# Shaping a nanobody against a Clostridium Imm33 domain protein

The target is an immunity protein Imm33 domain-containing protein from Clostridium sp., and the sequence here may be just one domain of it. The binder is a 112-residue nanobody.

Target sequence: MKKLKLKGEDIKPLLEWDGPSGCIATDKITVEGFKIGYMYREKPNPKYPDSGWRFFQGEESDEYIKDVKNSGIYDLNTICNYDPSIIPLLKSPYGVCYYRDKMGTFRGEKLK

Starting nanobody: EVQLVESGGGLVQAGGSLRLSCVASGITIEDSAMAWYRQPPGNERDWVATIFDDTIKYADSVKGRFTVSRDNAKNTLYLQMNSLEPEDTATYYCWDAFNTIWGQGTLVTVSS

Backbone model:
């Protein structure tokens, strides 16, 4: 069982969200406590109430990402508690990504 | 440098209409994900609408009443607001999601 950095009792209601609020984050964020360095929004997976958001520290190897044990499914509000700086970006349309520039500011572009 | 300048706010009676403008410089709005947000007095900013490529999305509270458009030749984003209600009272902000830049806002007051 993974030991998450934030417990359920530490999670505050930071986000008002209508619709599917599920998302994916790597353990770099939720277990190791790194800030989000890369995120993208794809069309939702119909298997669960999916927002389409995927969150990464940004330096994960392809092999790390391929191993589903290194990621988890979360509510968007939970991930906002790990990194509130993502909140203004969450209403972005499907097909966008964000990365941090050298000053730590998120920059967006079209996802290929 | 990127600048966004909103205008067109003012006082309007319930049921009335206003058209807001956001003139951009330093970017081409057609190449970015652009959005409108609003901040009611004493509250946090709420998402209103986003335009990206050919896709426009609206918050449920404004669907059917508000319309986003842009004039690429004038590099200007518009928000047409119809059937205004007192609950629409807020400062309205233009947001460039890809450059993470806010405009200064324009105040809309809807009276009963």
């Amino acid at each position: 069982m993974k030991k998450l950095k934030l417990k359920g009792e530490d999670i505050k209601p930071l986000l008002e969200w209508d619709g599917p609020s599920g998302c994916i984050a790597t353990d770099k964020i939720t277990v190791e406590g790194f800030k989000i360095g890369y995120m993208y929004r794809e069309k939702p997976n119909p298997k669960y109430p999916d927002s389409g958001w995927r969150f990464f520290q940004g330096e994960e190897s392809d092999e790390y990402i391929k191993d589903v044990k290194n990621s988890g499914i979360y509510d968007l509000n939970t991930i906002c508690n790990y990194d509130p700086s993502i909140i203004p970006l969450l209403k972005s349309p499907y097909g966008v990504c964000y990365y941090r520039d050298k000053m730590g500011t998120f920059r967006g572009e079209k996802l290929k | 440098e990127v600048q966004l300048v909103e205008s067109g706010g003012g006082l309007v009676q319930a049921g009335g209409s206003l058209r807001l403008s956001c003139v951009a410089s330093g970017i081409t709005i057609e190449d970015s994900a652009m959005a409108w947000y609003r901040q009611p007095p004493g509250n946090e900013r709420d998402w209103v609408a986003t335009i990206f490529d050919d896709t426009i999305k609206y918050a449920d509270s404004v669907k059917g009443r508000f319309t986003v458009s842009r004039d690429n030749a004038k590099n200007t984003l518009y928000l047409q607001m119809n059937s205004l209600e007192p609950e629409d009272t807020a400062t309205y902000y233009c947001w460039d999601a890809f450059n993470t830049i806010w405009g200064q806002g324009t105040l809309v007051t809807v009276s009963s």

The site lies mostly near the target's C-terminal end. It takes in helix residues P88 and L89, a loop from K91 to Y94, and strand residues G95, V96, Y98 and T105 to K110, along with E16 from an earlier loop. Numbering runs sequentially along each chain and follows no antibody scheme.

Every structure and every shift in binding below is a computational prediction, with no measurement to confirm it. Each mutant is compared with the parent sequence, meaning the best design up to that point.

## 1. T100->R

Would you keep the T100->R mutant or drop it?

Prediction: Drop it; modelled binding suffers.

This substitution replaces a small threonine in the binder's CDR3 loop with a long, positively charged arginine. Neither the starting nanobody nor the mutant can be placed reliably on the target, so no contacts explain the decline.

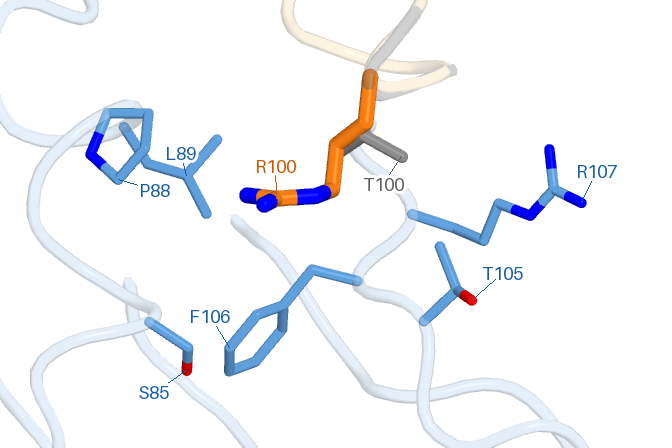
T100->R, with the old side chain in gray, the new one in orange, and target residues including L89, F106 and R107 in blue. Each close-up shows one of several predicted models, with close polar atoms joined by dashes; the text goes by what most predictions agree on, which may be fewer bonds.

## 2. T100->Q

Does T100->Q push the predicted affinity up or down?

Prediction: Neither direction, it seems.

Glutamine is polar and neutral like threonine, though longer. The binding arrangement is uncertain both before and after, so the tie says little about fit. The parent sequence keeps T100.

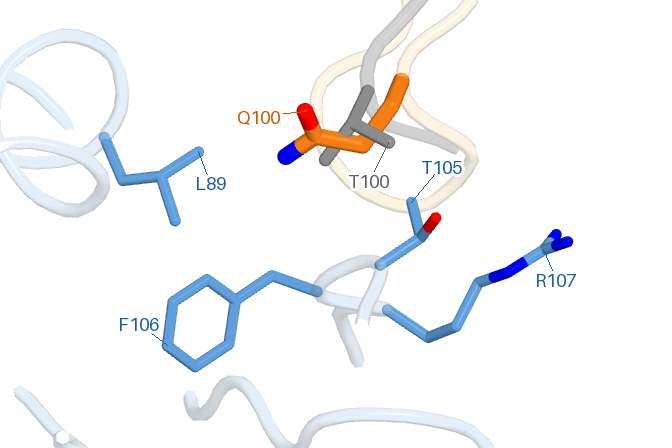
T100->Q beside target L89, T105, F106 and R107.

## 3. T100->N

True or false: T100->N boosts the binder's computed affinity.

Prediction: False; it goes down.

Asparagine carries the same amide as glutamine on a shorter stem, yet fares worse. With the nanobody's placement still unresolved, the reason is unclear, and T100 stays.

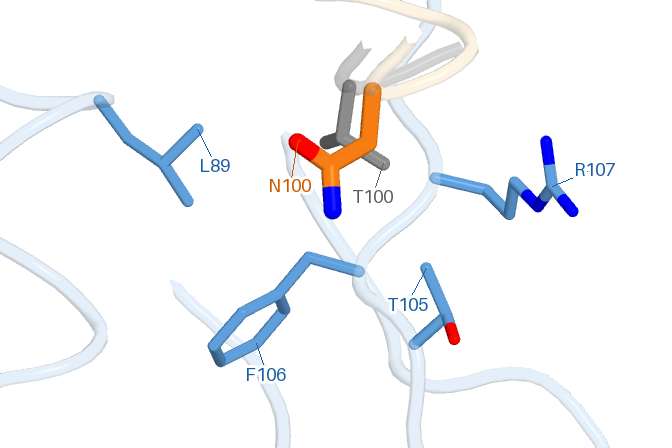
T100->N with target L89 and T105 to R107.

## 4. D53->E

Is D53->E a substitution to keep or to drop?

Prediction: Keep it; modelled binding improves.

The nanobody now settles into a well-defined position, where E53 in its CDR2 loop forms a salt bridge with target K110. Glutamate has the charge of aspartate with one more methylene group, so the extra reach may be what allows the pairing. E53 joins the parent sequence.

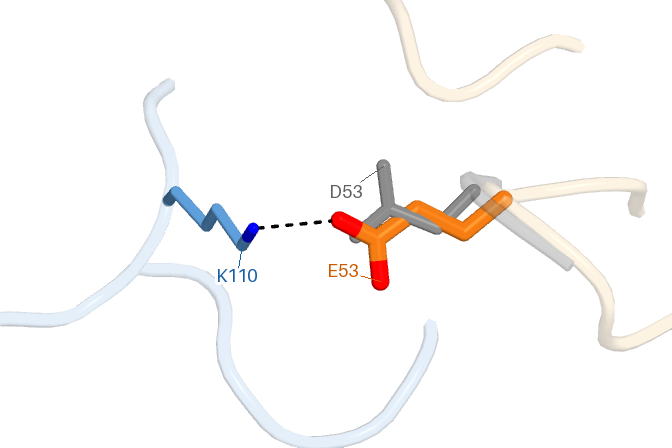
D53->E and target K110.

## 5. F52->E

Which way do you think F52->E moves the predicted affinity?

Prediction: Down, by a long way.

In the parent sequence, the ring of CDR2 residue F52 rests against target P93, V96 and K110. With glutamate there, the model no longer finds a dependable complex. Proline and valine offer a nonpolar surface, which probably suits a ring much better than a carboxylate, even with a lysine nearby. F52 stays.

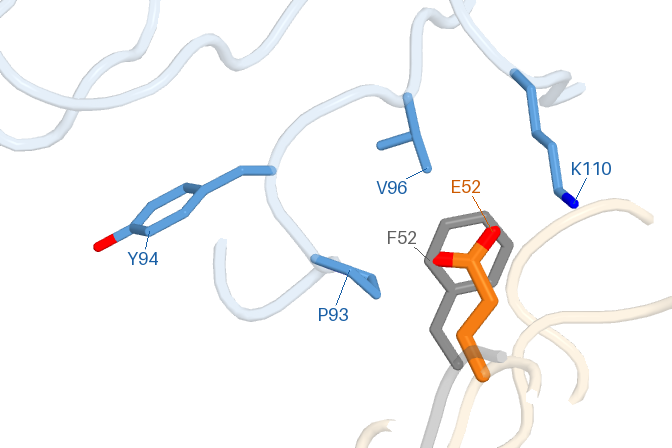
F52->E among target P93, Y94, V96 and K110.

## 6. F98->Y

True or false: F98->Y raises the expected affinity.

Prediction: False; it falls.

Binder F98, in CDR3, lies against target V96, G108 and E109, and its backbone hydrogen bonds to that of G108. Tyrosine adds only a hydroxyl, yet the mutant's placement becomes uncertain. There may be no room or bonding partner for that group so close to the target's strands. F98 is retained.

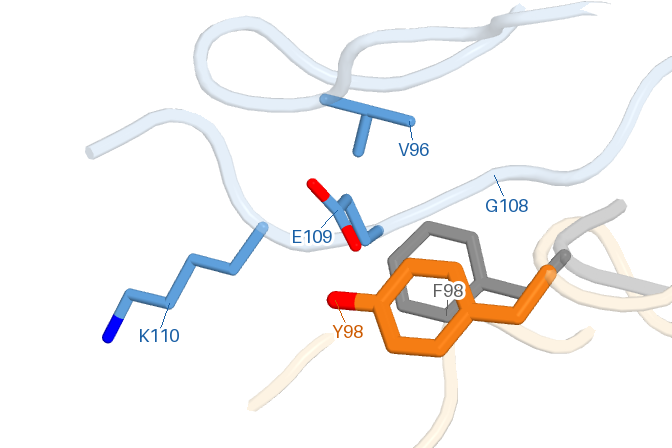
F98->Y beside target V96, G108, E109 and K110.

## 7. T100->D

Would you hold on to the T100->D mutant or let it go?

Prediction: Let it go; modelled binding suffers badly.

Binder T100 now has a visible role: it touches target F106 and hydrogen bonds to that residue's backbone. Aspartate leaves no convincing arrangement. It lacks both the hydroxyl and the methyl of threonine, and its charge is probably costly to shield from water here. The parent sequence is unchanged.

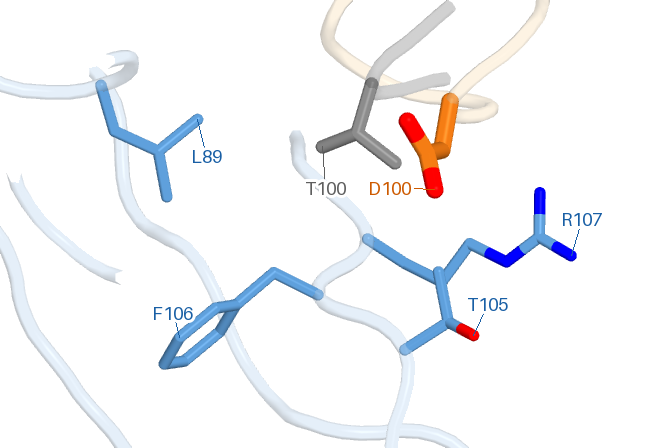
T100->D near target L89, T105, F106 and R107.

## 8. A33->K

In your view, does A33->K send the computed affinity up or down?

Prediction: Sharply down.

The methyl group of A33, in the binder's CDR1, sits against target P93. With lysine, the complex is no longer well defined. A long, charged side chain likely crowds a spot that alanine fits, so A33 stays.

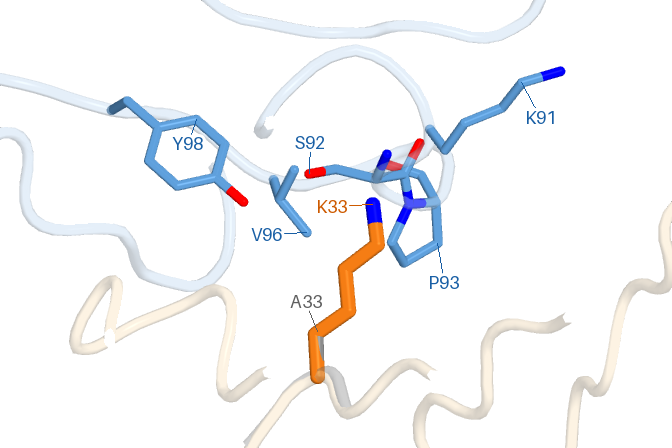
A33->K laid onto the parent's pose, with target K91, S92, P93, V96 and Y98.

## 9. F98->L

True or false: F98->L strengthens predicted binding.

Prediction: False; it weakens greatly.

Leucine keeps binder position 98 hydrophobic, but the contacts with target V96, G108 and E109 give way to an uncertain placement. Since tyrosine does less harm, a flat aromatic ring seems to matter here beyond simple greasiness. Phenylalanine remains.

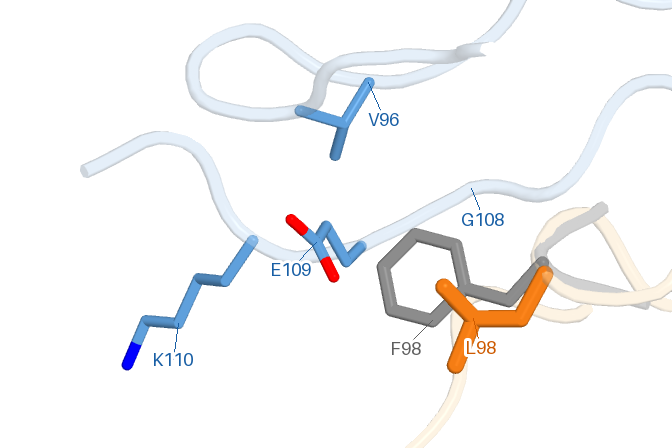
F98->L laid onto the parent's pose, with target V96 and G108 to K110.

## 10. E53->K

Should the E53->K mutant be kept or dropped?

Prediction: Dropped; modelled binding is far weaker.

The substitution reverses the charge on the binder's half of the salt bridge with target K110, and no reliable complex emerges. Repulsion between the two lysines is a plausible cause. E53 stays.

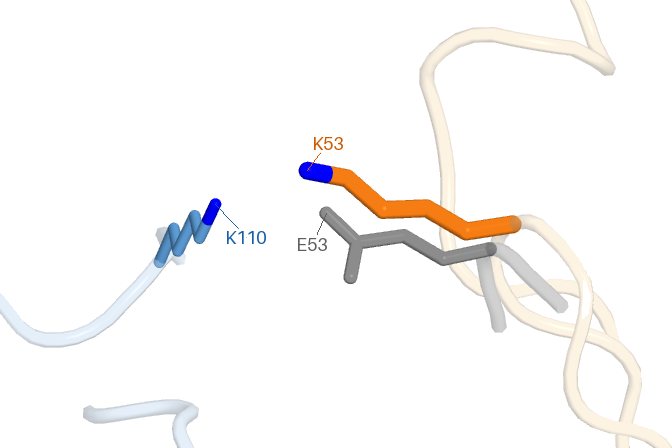
E53->K and target K110.

## 11. T100->G

Up or down: where does T100->G take the expected affinity?

Prediction: Down.

Glycine removes the side chain that meets target F106, and the nanobody's position becomes doubtful. Extra flexibility in CDR3 may add to the cost. The parent sequence keeps its threonine.

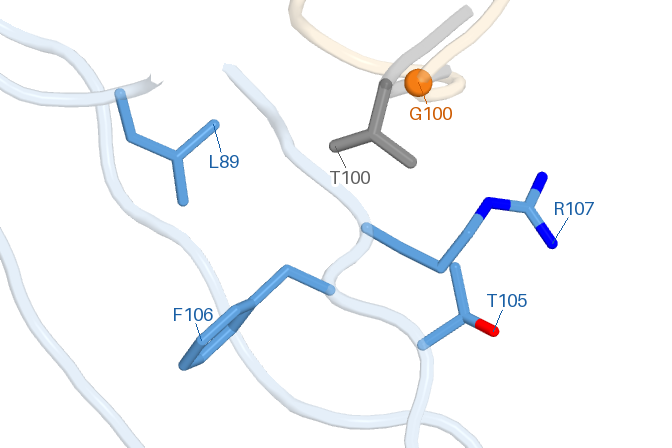
T100->G alongside target L89, T105, F106 and R107.

## 12. F52->Y

True or false: F52->Y boosts the predicted affinity.

Prediction: True; it goes up.

Binder Y52 still rests on target P93 and V96, though it gives up the contact F52 makes with K110. Elsewhere, binder F98 picks up target Y98, while binder A33 and W95 lose touch with target P93 and L89, respectively.

This mixed exchange does not clearly explain the gain. The ring presumably preserves the nonpolar fit, but no hydrogen bond to the target appears for the new hydroxyl. The parent sequence now carries Y52 and E53.

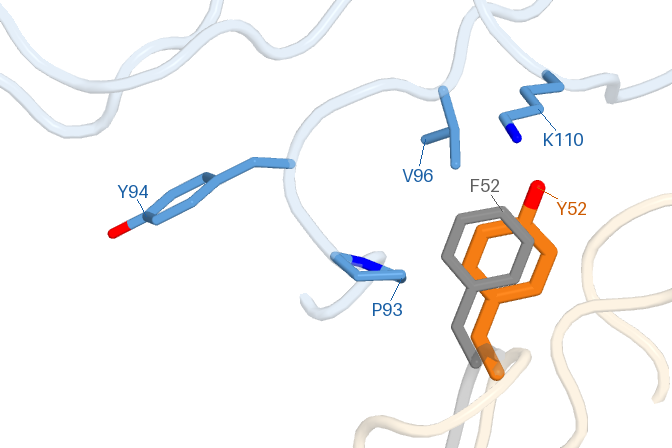
F52->Y among target P93, Y94, V96 and K110.

## 13. E53->W

Would you keep E53->W or discard it?

Prediction: Discard it; computed binding suffers heavily.

Tryptophan is bulky and neutral, so it cannot replace the salt bridge to target K110, and the mutant has no settled position. Together with the aspartate and lysine results, this suggests that binder position 53 needs both negative charge and reach. E53 is retained.

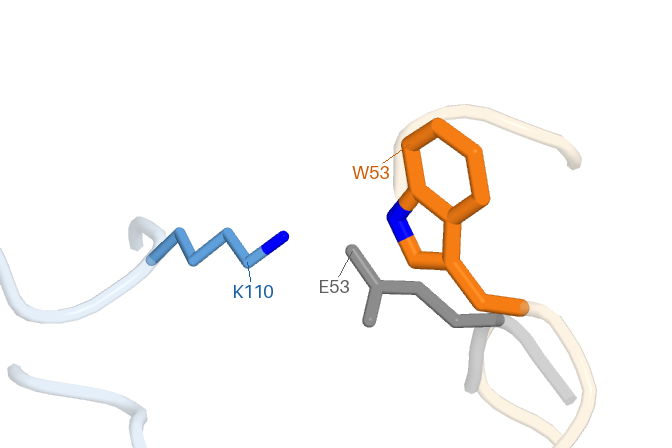
E53->W and target K110.

## 14. Y52->I

What is your call on Y52->I: higher or lower predicted affinity?

Prediction: Much lower.

Isoleucine replaces the ring lying across target P93 and V96 with a shorter, branched side chain, and the complex loses definition. Phenylalanine and tyrosine both serve here while glutamate and isoleucine do not, which points to an aromatic preference. Rings often stack well on proline. Y52 stays.

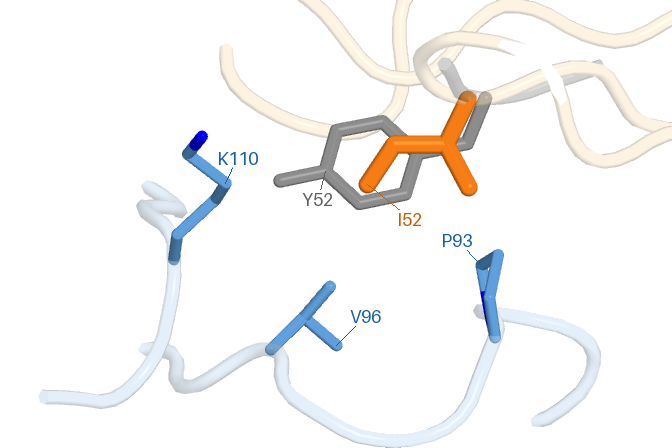
Y52->I beside target P93, V96 and K110.

## 15. T100->G with Y52 in place

True or false: T100->G lifts the computed affinity now that the binder carries Y52.

Prediction: False; it drops steeply.

Binder T100 still touches target F106 and bonds to its backbone, and glycine again leaves the placement uncertain. The penalty is larger than before, although T100's contacts do not show why. The substitution is not carried forward.

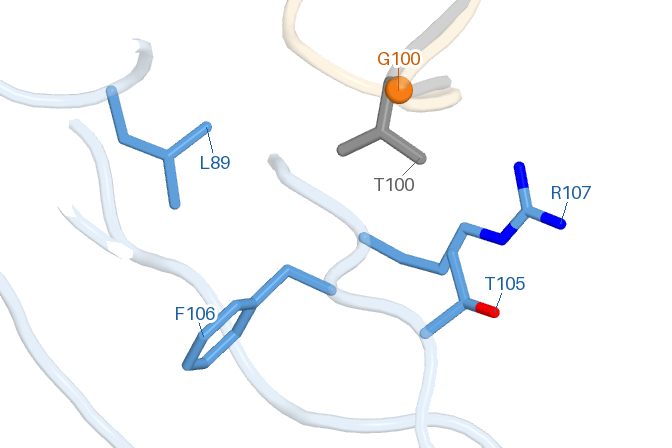
T100->G laid onto the parent's pose, with target L89, T105, F106 and R107.

## 16. A97->F

Would you keep the A97->F mutant or drop it?

Prediction: Keep it; modelled binding improves greatly.

A97, in the binder's CDR3, only grazes target L89, S92 and Y98. Phenylalanine makes solid contact with target L89, K91 and S92, where the helix runs into the loop. The ring probably fills space that alanine leaves empty, meeting the leucine and the hydrocarbon stem of the lysine.

Binder A33 also regains target P93, and binder D60 is no longer close to target D18, which may ease repulsion between the two acids. Binder F98 loses its contact with target Y98. F97 joins Y52 and E53 in the parent sequence.

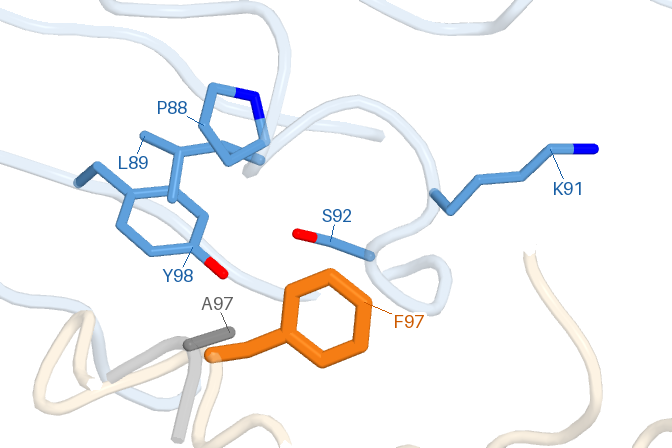
A97->F among target P88, L89, K91, S92 and Y98.

## 17. S32->R

Do you expect S32->R to push the predicted affinity up or down?

Prediction: Far down.

Neither serine nor arginine at this CDR1 position makes a consistent contact with the target, so the effect looks indirect. Binder Y52 loses target V96, binder W95 loses its hydrogen bond to the backbone of target P88, and binder D60 is again near target D18.

New hydrogen bonds link binder Y37 to the backbone of target P88, and the backbone of binder F97 to target Y98, but they apparently do not compensate. How arginine causes this shift is unclear. S32 stays.

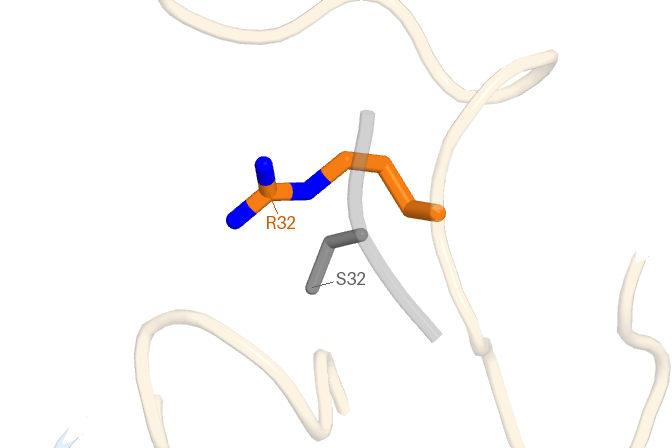
S32->R, with no target residue close enough to be drawn.

## The resulting nanobody

The best design is mutant 16, which combines F52->Y, D53->E and A97->F. It is predicted to bind far better than the starting nanobody, and its interface is modelled with confidence.

Final sequence: EVQLVESGGGLVQAGGSLRLSCVASGITIEDSAMAWYRQPPGNERDWVATIYEDTIKYADSVKGRFTVSRDNAKNTLYLQMNSLEPEDTATYYCWDFFNTIWGQGTLVTVSS

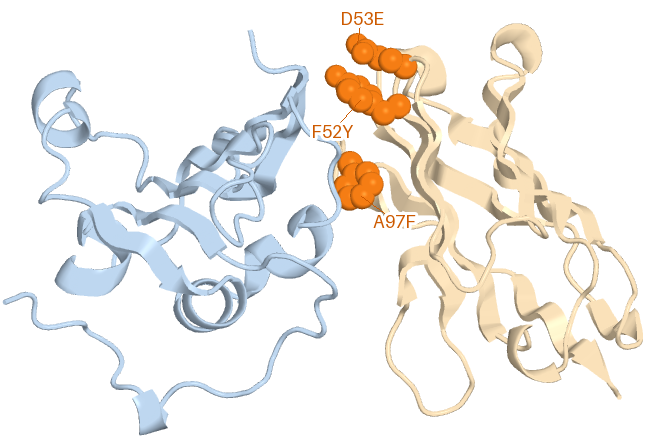
The whole final complex, with the target in pale blue, the binder in pale orange and the side chains that differ from the start as orange spheres.

## What this target wants from a binder

The predictions favor aromatic rings at three binder positions. Tyrosine at 52, ahead of phenylalanine, covers target P93 and V96. Phenylalanine at 97 meets target L89, K91 and S92. Phenylalanine at 98 lies on target V96, G108 and E109 while pairing backbones with G108.

Around the rings, they favor glutamate at binder position 53 for the salt bridge to target K110, threonine at 100 against target F106, and a small alanine at 33 beside target P93. Binder W95 touches and hydrogen bonds to target P88, and framework W47 rests on target K91, though neither is tested by substitution. Also untested is a possible repulsion between binder D46 and target E16.

The predictions argue against giving up the rings at binder positions 52 and 98, adding a hydroxyl at 98, or removing the acid at 53. They also disfavor long, positive side chains at 32 and 33, and arginine, aspartate, asparagine or glycine at 100. Similar chemistry is no guarantee of a similar result: the same phenylalanine-to-tyrosine substitution improves predicted binding at 52 and weakens it at 98.